User: The target is a DUF547 domain-containing protein from Bacteroidota, or possibly one domain of it: MENLNSLLSLSGKLLLNVKMNLDTKAEELKLKNIDLIQLNNELNTDEAKKTFWINIYNAYYQILANRLKLQRKNIFTQKEIIIAKSHFSLDDIEHGILRNCSLKWGFGYFPNPFCSLLIRNLTVQKIDFRIHFALNCGAKSCPPIAFYTLEKLDKQLDEATYSFILSETTIDMNNKTISTSKLLHWYRGDFGDTKGIKETLKKVLELDITTYKLCFNNYSWETHLENYA

The starting binder is a nanobody: QGQLVESGGGLVQPGGSLRLSCADAGDGFSSQIMAWYRQAPGKERELVARIYPSLSTVYADFVKGRFTISRDNAKSTLYLQMNSLKPEDTAMYYCARIELESPYFEGEDYWGQGTRVTVSA

Backbone model:
């Protein structure tokens, strides 16, 4: 029998209960009281880490926005997420864990030298740029929320990436310009700079835009909660 | 044959206009890349126009501003407005739904039965 009570399953159940407007206190309590050794042992691959922490990020954004009434300026930095008796912010999860201890404001080019030992022990070994299309920050221009599982992770990350780029990318053949989400600009290094961004766009759009000028859309921070896929 | 049904073809004089329609009875029309292709007798099928979920459009060089692809997501319908028609536009016109190329998506390109456009002097 596969591990039906794994942390991965718990993360998915938390997010499902958030989506269904059901009580989440039991799942939050289980997360708070898990053993740190268990956390490290069960989340011992990048795939397991991505699955768990993407679901946790998306669940806790909604929880913090709705139940705790945290506003956008505070929601990313407040350490209100308690897992294994340790306190995390959304920024700790995104930039510390899912982005291999990278600076939040480094455009994808710079490590964070002040990353705690706790976070360094939990972080992925390699940034997967597709996580940027999986994390929902409650804004209108943010990607929609999906429910990630270990078995389907790679497919789900591709689905999130393709769907978001197809909906957010504008092609102008006459002026030979291509405009896409500012997410790719803000994390330019994670995507492999301009060359990497264009290779991703070319693949997704099935169109050779190598010679096109790369531009970025305006980003709407208008609040848009419960944006499920 | 598939879930795509074209209409609006017919006989027209050079310089005339036609509006092709393609109804998609399937789910998820608004998230699909949609396209028009054409095939003249004795020639290979060729792309005419493509429209993305973002509503961006891509046209074949021979269109030269004469055709306009559009979509109505509420009606799950794809359109091709064809103006300034020429005899060389005579072909069978096909609606197509372009599936994503990924090792993890099992999508099949879907084609309609086609609608005939004849442009004669």
């Amino acid at each position: 029998m596969e591990n039906l009570n794994s942390l991965l399953s718990l993360s998915g159940k938390l997010l499902l209960n958030v989506k269904m407007n059901l009580d989440t206190k039991a799942e939050e309590l289980k997360l708070k009281n898990i053993d740190l050794i268990q956390l490290n042992n069960e989340l011992n691959t990048d795939e397991a880490k991505k699955t768990f922490w993407i679901n946790i990020y998306n669940a806790y954004y909604q929880i913090l926005a709705n139940r705790l009434k945290l506003q956008r300026k505070n929601i990313f930095t407040q350490k209100e997420i308690i897992i294994a008796k340790s306190h995390f912010s959304l920024d700790d999860i995104e930039h510390g864990i899912l982005r291999n201890c990278s600076l939040k404001w480094g455009f994808g080019y710079f490590p964070n030298p002040f990353c705690s030992l706790l976070i360094r022990n939990l972080t992925v070994q390699k940034i997967d740029f597709r996580i940027h299309f999986a994390l929902n920050c409650g804004a209108k221009s943010c990607p929609p929320i999906a429910f990630y599982t270990l078995e389907k992770l790679d497919k789900q990350l591709d689905e999130a990436t393709y769907s978001f780029i197809l909906s957010e990318t504008t092609i102008d053949m006459n002026n030979k310009t291509i405009s896409t989400s500012k997410l790719l600009h803000w994390y330019r290094g994670d995507f492999g700079d301009t060359k990497g961004i264009k290779e991703t766009l070319k693949k997704v759009l099935e169109l050779d835009i190598t010679t096109y000028k790369l531009c970025f859309n305006n980003y709407s921070w208008e609040t848009h909660l419960e944006n499920y896929a | 044959q598939g879930q795509l049904v074209e209409s609006g073809g017919g006989l027209v004089q050079p310089g005339g206009s036609l509006r092709l329609s393609c109804a998609d009875a399937g789910d998820g029309f608004s998230s699909q890349i949609m396209a028009w292709y054409r095939q003249a007798p004795g020639k290979e099928r060729e792309l005419v126009a493509r429209i993305y979920p973002s509503l961006s459009t891509v046209y074949a060089d021979f269109v030269k501003g004469r055709f306009t692809i559009s979509r109505d997501n509420a009606k799950s319908t794809l359109y091709l407005q064809m103006n300034s028609l020429k005899p060389e536009d005579t072909a069978m016109y096909y609606c197509a739904r372009i599936e994503l190329e990924s090792p993890y998506f099992e999508g099949e390109d879907y084609w309609g039965q086609g609608t005939r456009v004849t442009v004669s002097a």

Where does it sit?

Advisor: It covers a mostly helical site that includes target D154, D158, Y162 and L166, a strand at I171, and the stretch from K203 to L207. Numbering is sequential along each chain, with no antibody scheme. Every structure and outcome here is a computed prediction, and no binding has been measured.

User: What does Y to L at position 104 do?

Advisor: It is predicted to be tolerated, with no real change, so the start remains the current lead. In CDR3, Y104 hydrogen-bonds to target D154 and rests against D154 and K155. Leucine gives up the bond and leans on D154 and D158, apparently an even trade.

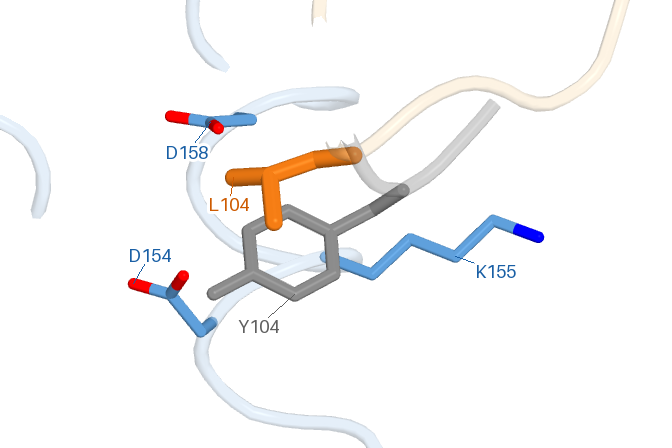
Y to L at position 104, with the old side chain gray, the new one orange, and target D154, K155 and D158 blue. Dashes in these pictures mark polar contacts in a single prediction; the description keeps to bonds found in a majority of the models.

User: And P to Y at position 53?

Advisor: This mutant is far inferior by the score. P53, in CDR2, sits against target L166. With tyrosine the binder cannot be placed reliably, so crowding is only a guess.

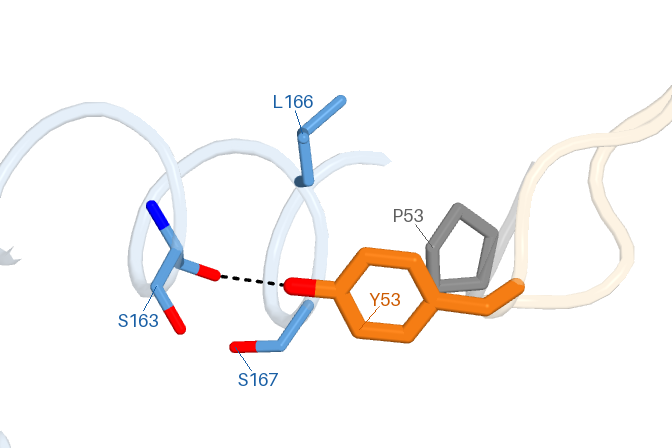
P to Y at position 53, with target S163, L166 and S167.

User: What about I to T at position 98 with Y to R at position 104?

Advisor: The pair greatly outperforms the start in silico and becomes the current lead. R104 forms salt bridges with target D154 and D158, plus a backbone hydrogen bond to D158, despite lying near the target's positive R130. Like the isoleucine before it, T98 in CDR3 only grazes the target. Charge pairing is a plausible cause, but neither mutation is tested alone.

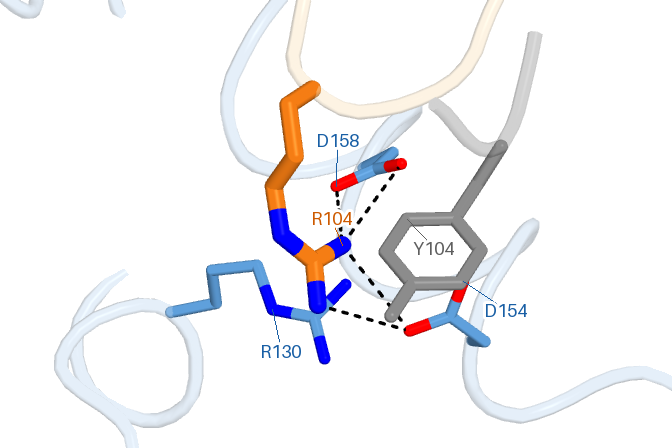
Y to R at position 104, with target R130, D154 and D158 and the old binder overlaid on the new pose.

User: How does P to E at position 103 fare?

Advisor: It is level by the score and is not kept. P103 merely brushes target D158, while glutamate brings a negative charge near D154, seemingly at little cost.

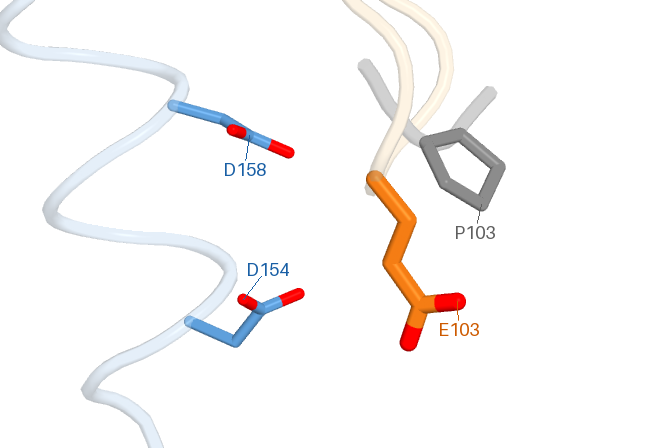
P to E at position 103, with target D154 and D158.

User: L to W at position 100?

Advisor: The mutant underperforms in silico, so leucine stays. Both side chains lie against target D158, E159 and Y162, leaving the loss unexplained by the contacts.

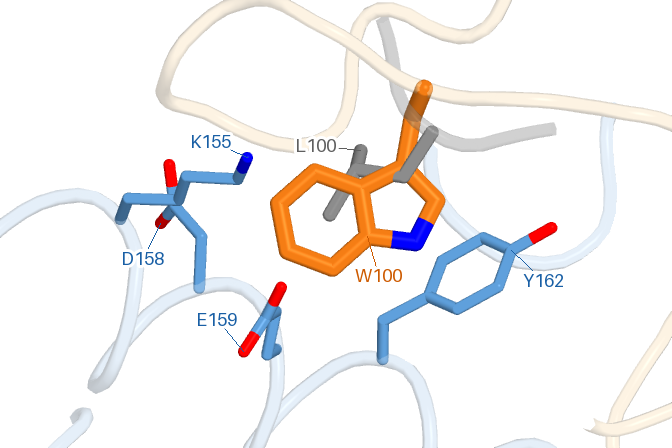
L to W at position 100, with target K155, D158, E159 and Y162.

User: What happens with R to S at position 50?

Advisor: It is predicted to be severely damaging. R50, in CDR2, hydrogen-bonds to the backbone of target E206. Serine is probably too short to do so, though the mutant yields no dependable structure to check.

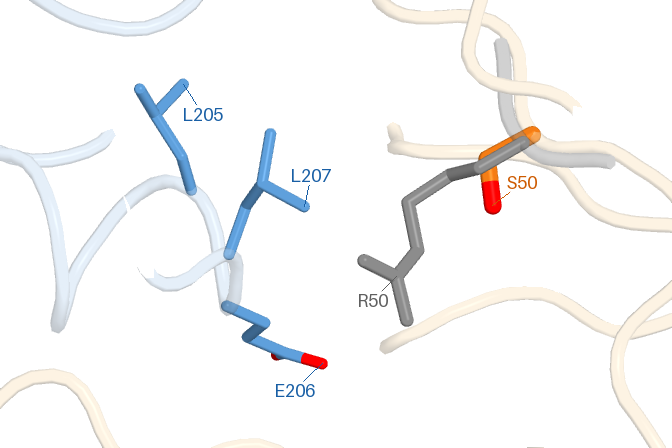
R to S at position 50, with target L205, E206 and L207.

User: And G to Q at position 107?

Advisor: This one is superior by the score and is carried forward. Glycine hardly reaches target E206. Glutamine fits against Y162 and E206 and hydrogen-bonds to Y162 and the backbone of K203 and V204. Its amide appears to use polar partners that glycine leaves untouched.

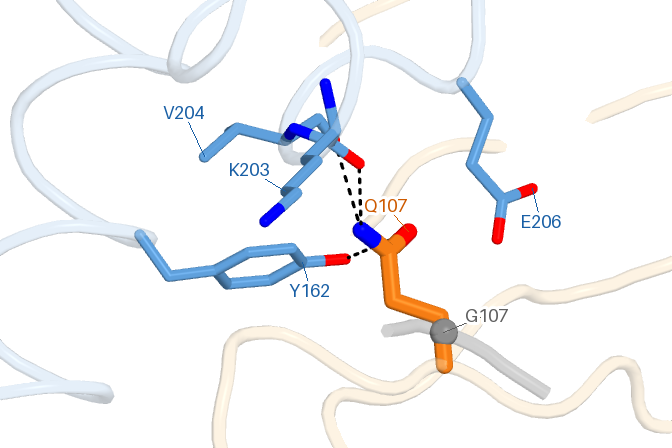
G to Q at position 107, with target Y162, K203, V204 and E206.

User: What about S to Y at position 102 with F to Y at position 105?

Advisor: Together they underperform badly in silico, and both are dropped. In the current lead, S102 hydrogen-bonds to target D158, and F105 nestles among F129, D158, T161, K203 and V204. Both tyrosines instead rest on target K155, and binder R104 loses its backbone bond to D158. The loop seems displaced, but either mutation could be responsible.

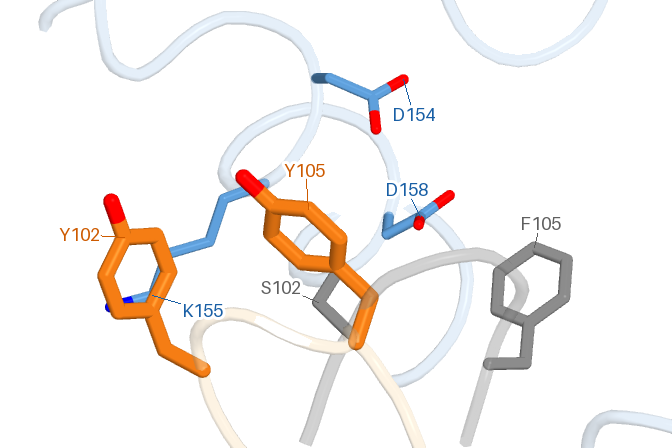
S to Y at position 102 and F to Y at position 105, with target D154, K155 and D158 and the old binder overlaid on the new pose.

User: T to K at position 98?

Advisor: The mutation is predicted to be advantageous and joins the current lead. Threonine only skims target Y162 and E206, whereas lysine lies along E206 and forms a salt bridge with it. A like-charge contact between binder D109 and target E206 also disappears. These changes presumably outweigh the loss of S54's backbone bond to target L166 and L100's contact with target D158.

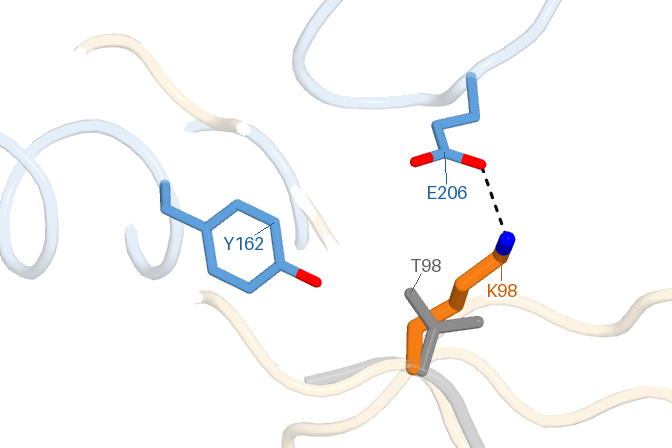
T to K at position 98, with target Y162 and E206.

User: How does S to G at position 102 fare?

Advisor: It about ties with the current lead in silico, and serine stays. Glycine loses the hydrogen bond and packing with target D158 and makes no lasting contact of its own, suggesting that those interactions contribute little.

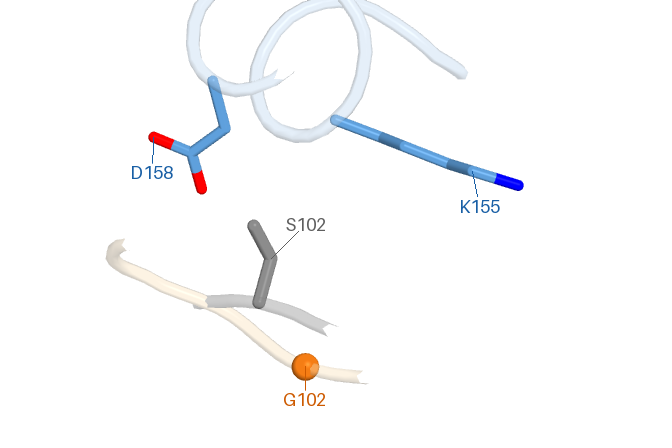
S to G at position 102, with target K155 and D158.

User: And Q to F at position 107?

Advisor: Phenylalanine is inferior by the score. It presses against target Y162, V204 and E206 but lacks glutamine's hydrogen bonds. With glycine also ranking below glutamine, this spot appears to reward polar bonding as well as filled space.

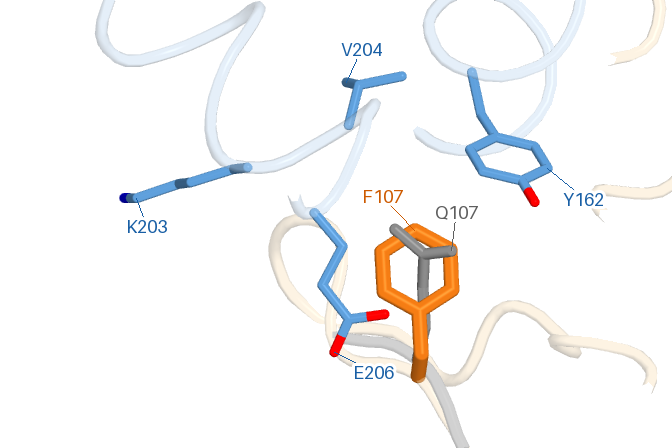
Q to F at position 107, with target Y162, K203, V204 and E206.

User: What does P to W at position 53 do?

Advisor: It is predicted to be damaging. Tryptophan meets target S167 in place of L166, and binder S102 stops packing against target D158. Given the earlier tyrosine result, large rings seem to fit less well here than compact proline.

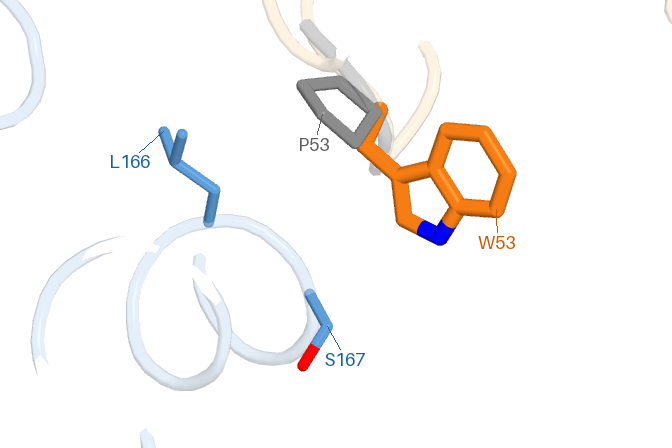
P to W at position 53, with target L166 and S167.

User: I to V at position 33?

Advisor: Valine is predicted to be tolerated, without a gain, so isoleucine stays. Either residue at this CDR1 position touches target L166, and in the mutant binder Y52 does too. The missing methyl group seems dispensable.

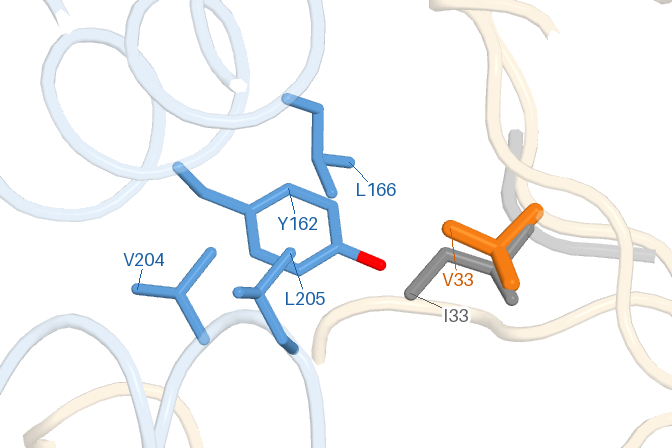
I to V at position 33, with target Y162, L166, V204 and L205.

User: What about P to Y at position 53 with L to Q at position 100?

Advisor: By the score, this mutant is far inferior. Y53 makes only glancing contact with target L166 and S167, while Q100 keeps target Y162 but loses E159. Tyrosine alone is very costly in the starting design, so it may explain the drop; glutamine's share is unknown.

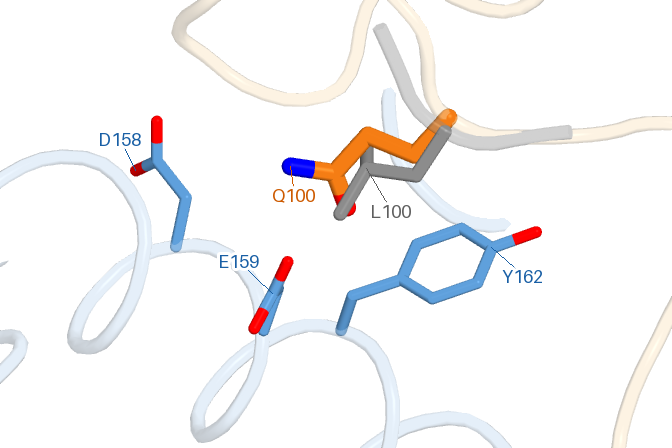
L to Q at position 100, with target D158, E159 and Y162.

User: And P to K at position 103?

Advisor: It makes no real difference in silico and is not kept. Lysine, like proline, scarcely reaches target D158, although binder S102 loses its hold on that residue. With either charge tolerated, position 103 looks peripheral.

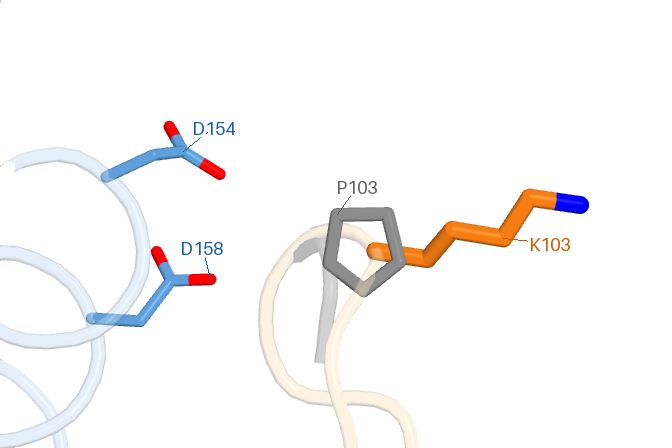
P to K at position 103, with target D154 and D158.

User: What happens with Y to H at position 52 and S to I at position 102?

Advisor: The combination is predicted to be highly damaging, so the current lead stands. Y52 normally lies against target I171 and L205 and hydrogen-bonds to the L205 backbone, while S102 bonds to target D158. The mutant's placement is too uncertain to show what replaces these contacts, and the two effects cannot be separated.

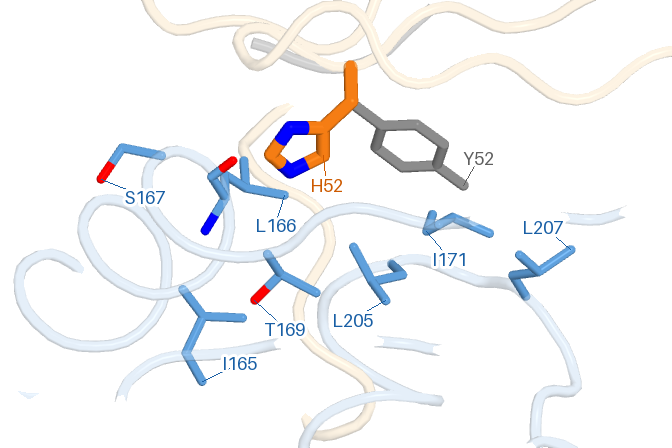
Y to H at position 52, with the mutant overlaid on the earlier design's pose near target L166, I171, L205 and L207.

User: Which design is best overall?

Advisor: It carries I to K at position 98, Y to R at position 104 and G to Q at position 107. It is far superior to the start by the score, and its interface is predicted with confidence.

Its sequence is: QGQLVESGGGLVQPGGSLRLSCADAGDGFSSQIMAWYRQAPGKERELVARIYPSLSTVYADFVKGRFTISRDNAKSTLYLQMNSLKPEDTAMYYCARKELESPRFEQEDYWGQGTRVTVSA

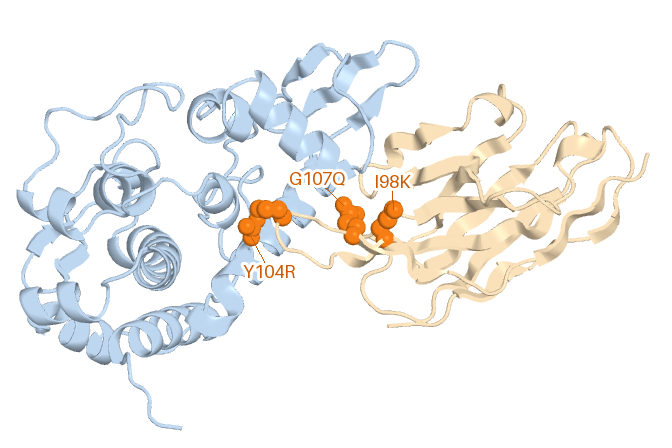
The final complex, with the target pale blue, the binder pale orange and the side chains that differ from the start as orange spheres.

User: What does this target want from a binder?

Advisor: The predictions favor long, positive side chains in CDR3 facing the target's acids: R104 at D154 and D158, and K98 at E206. They also favor an amide at binder position 107, bonding to target Y162 and the backbone of K203 and V204. Binder L100 and F105 supply hydrophobic packing alongside.

In CDR2, the favored design keeps R50 and Y52 bonded to the target backbone around L205 and E206, with compact P53 against target L166. Binder S54, S56 and V58 add contacts but are not varied. There is latitude for valine at 33, glycine at 102 and either charge at 103.

The predictions disfavor large aromatics at 53, tryptophan at 100, phenylalanine at 107 and serine at 50. Bulky residues at 102, tyrosine at 105, histidine at 52 and glutamine at 100 also warrant caution, though each appears only in a double mutant.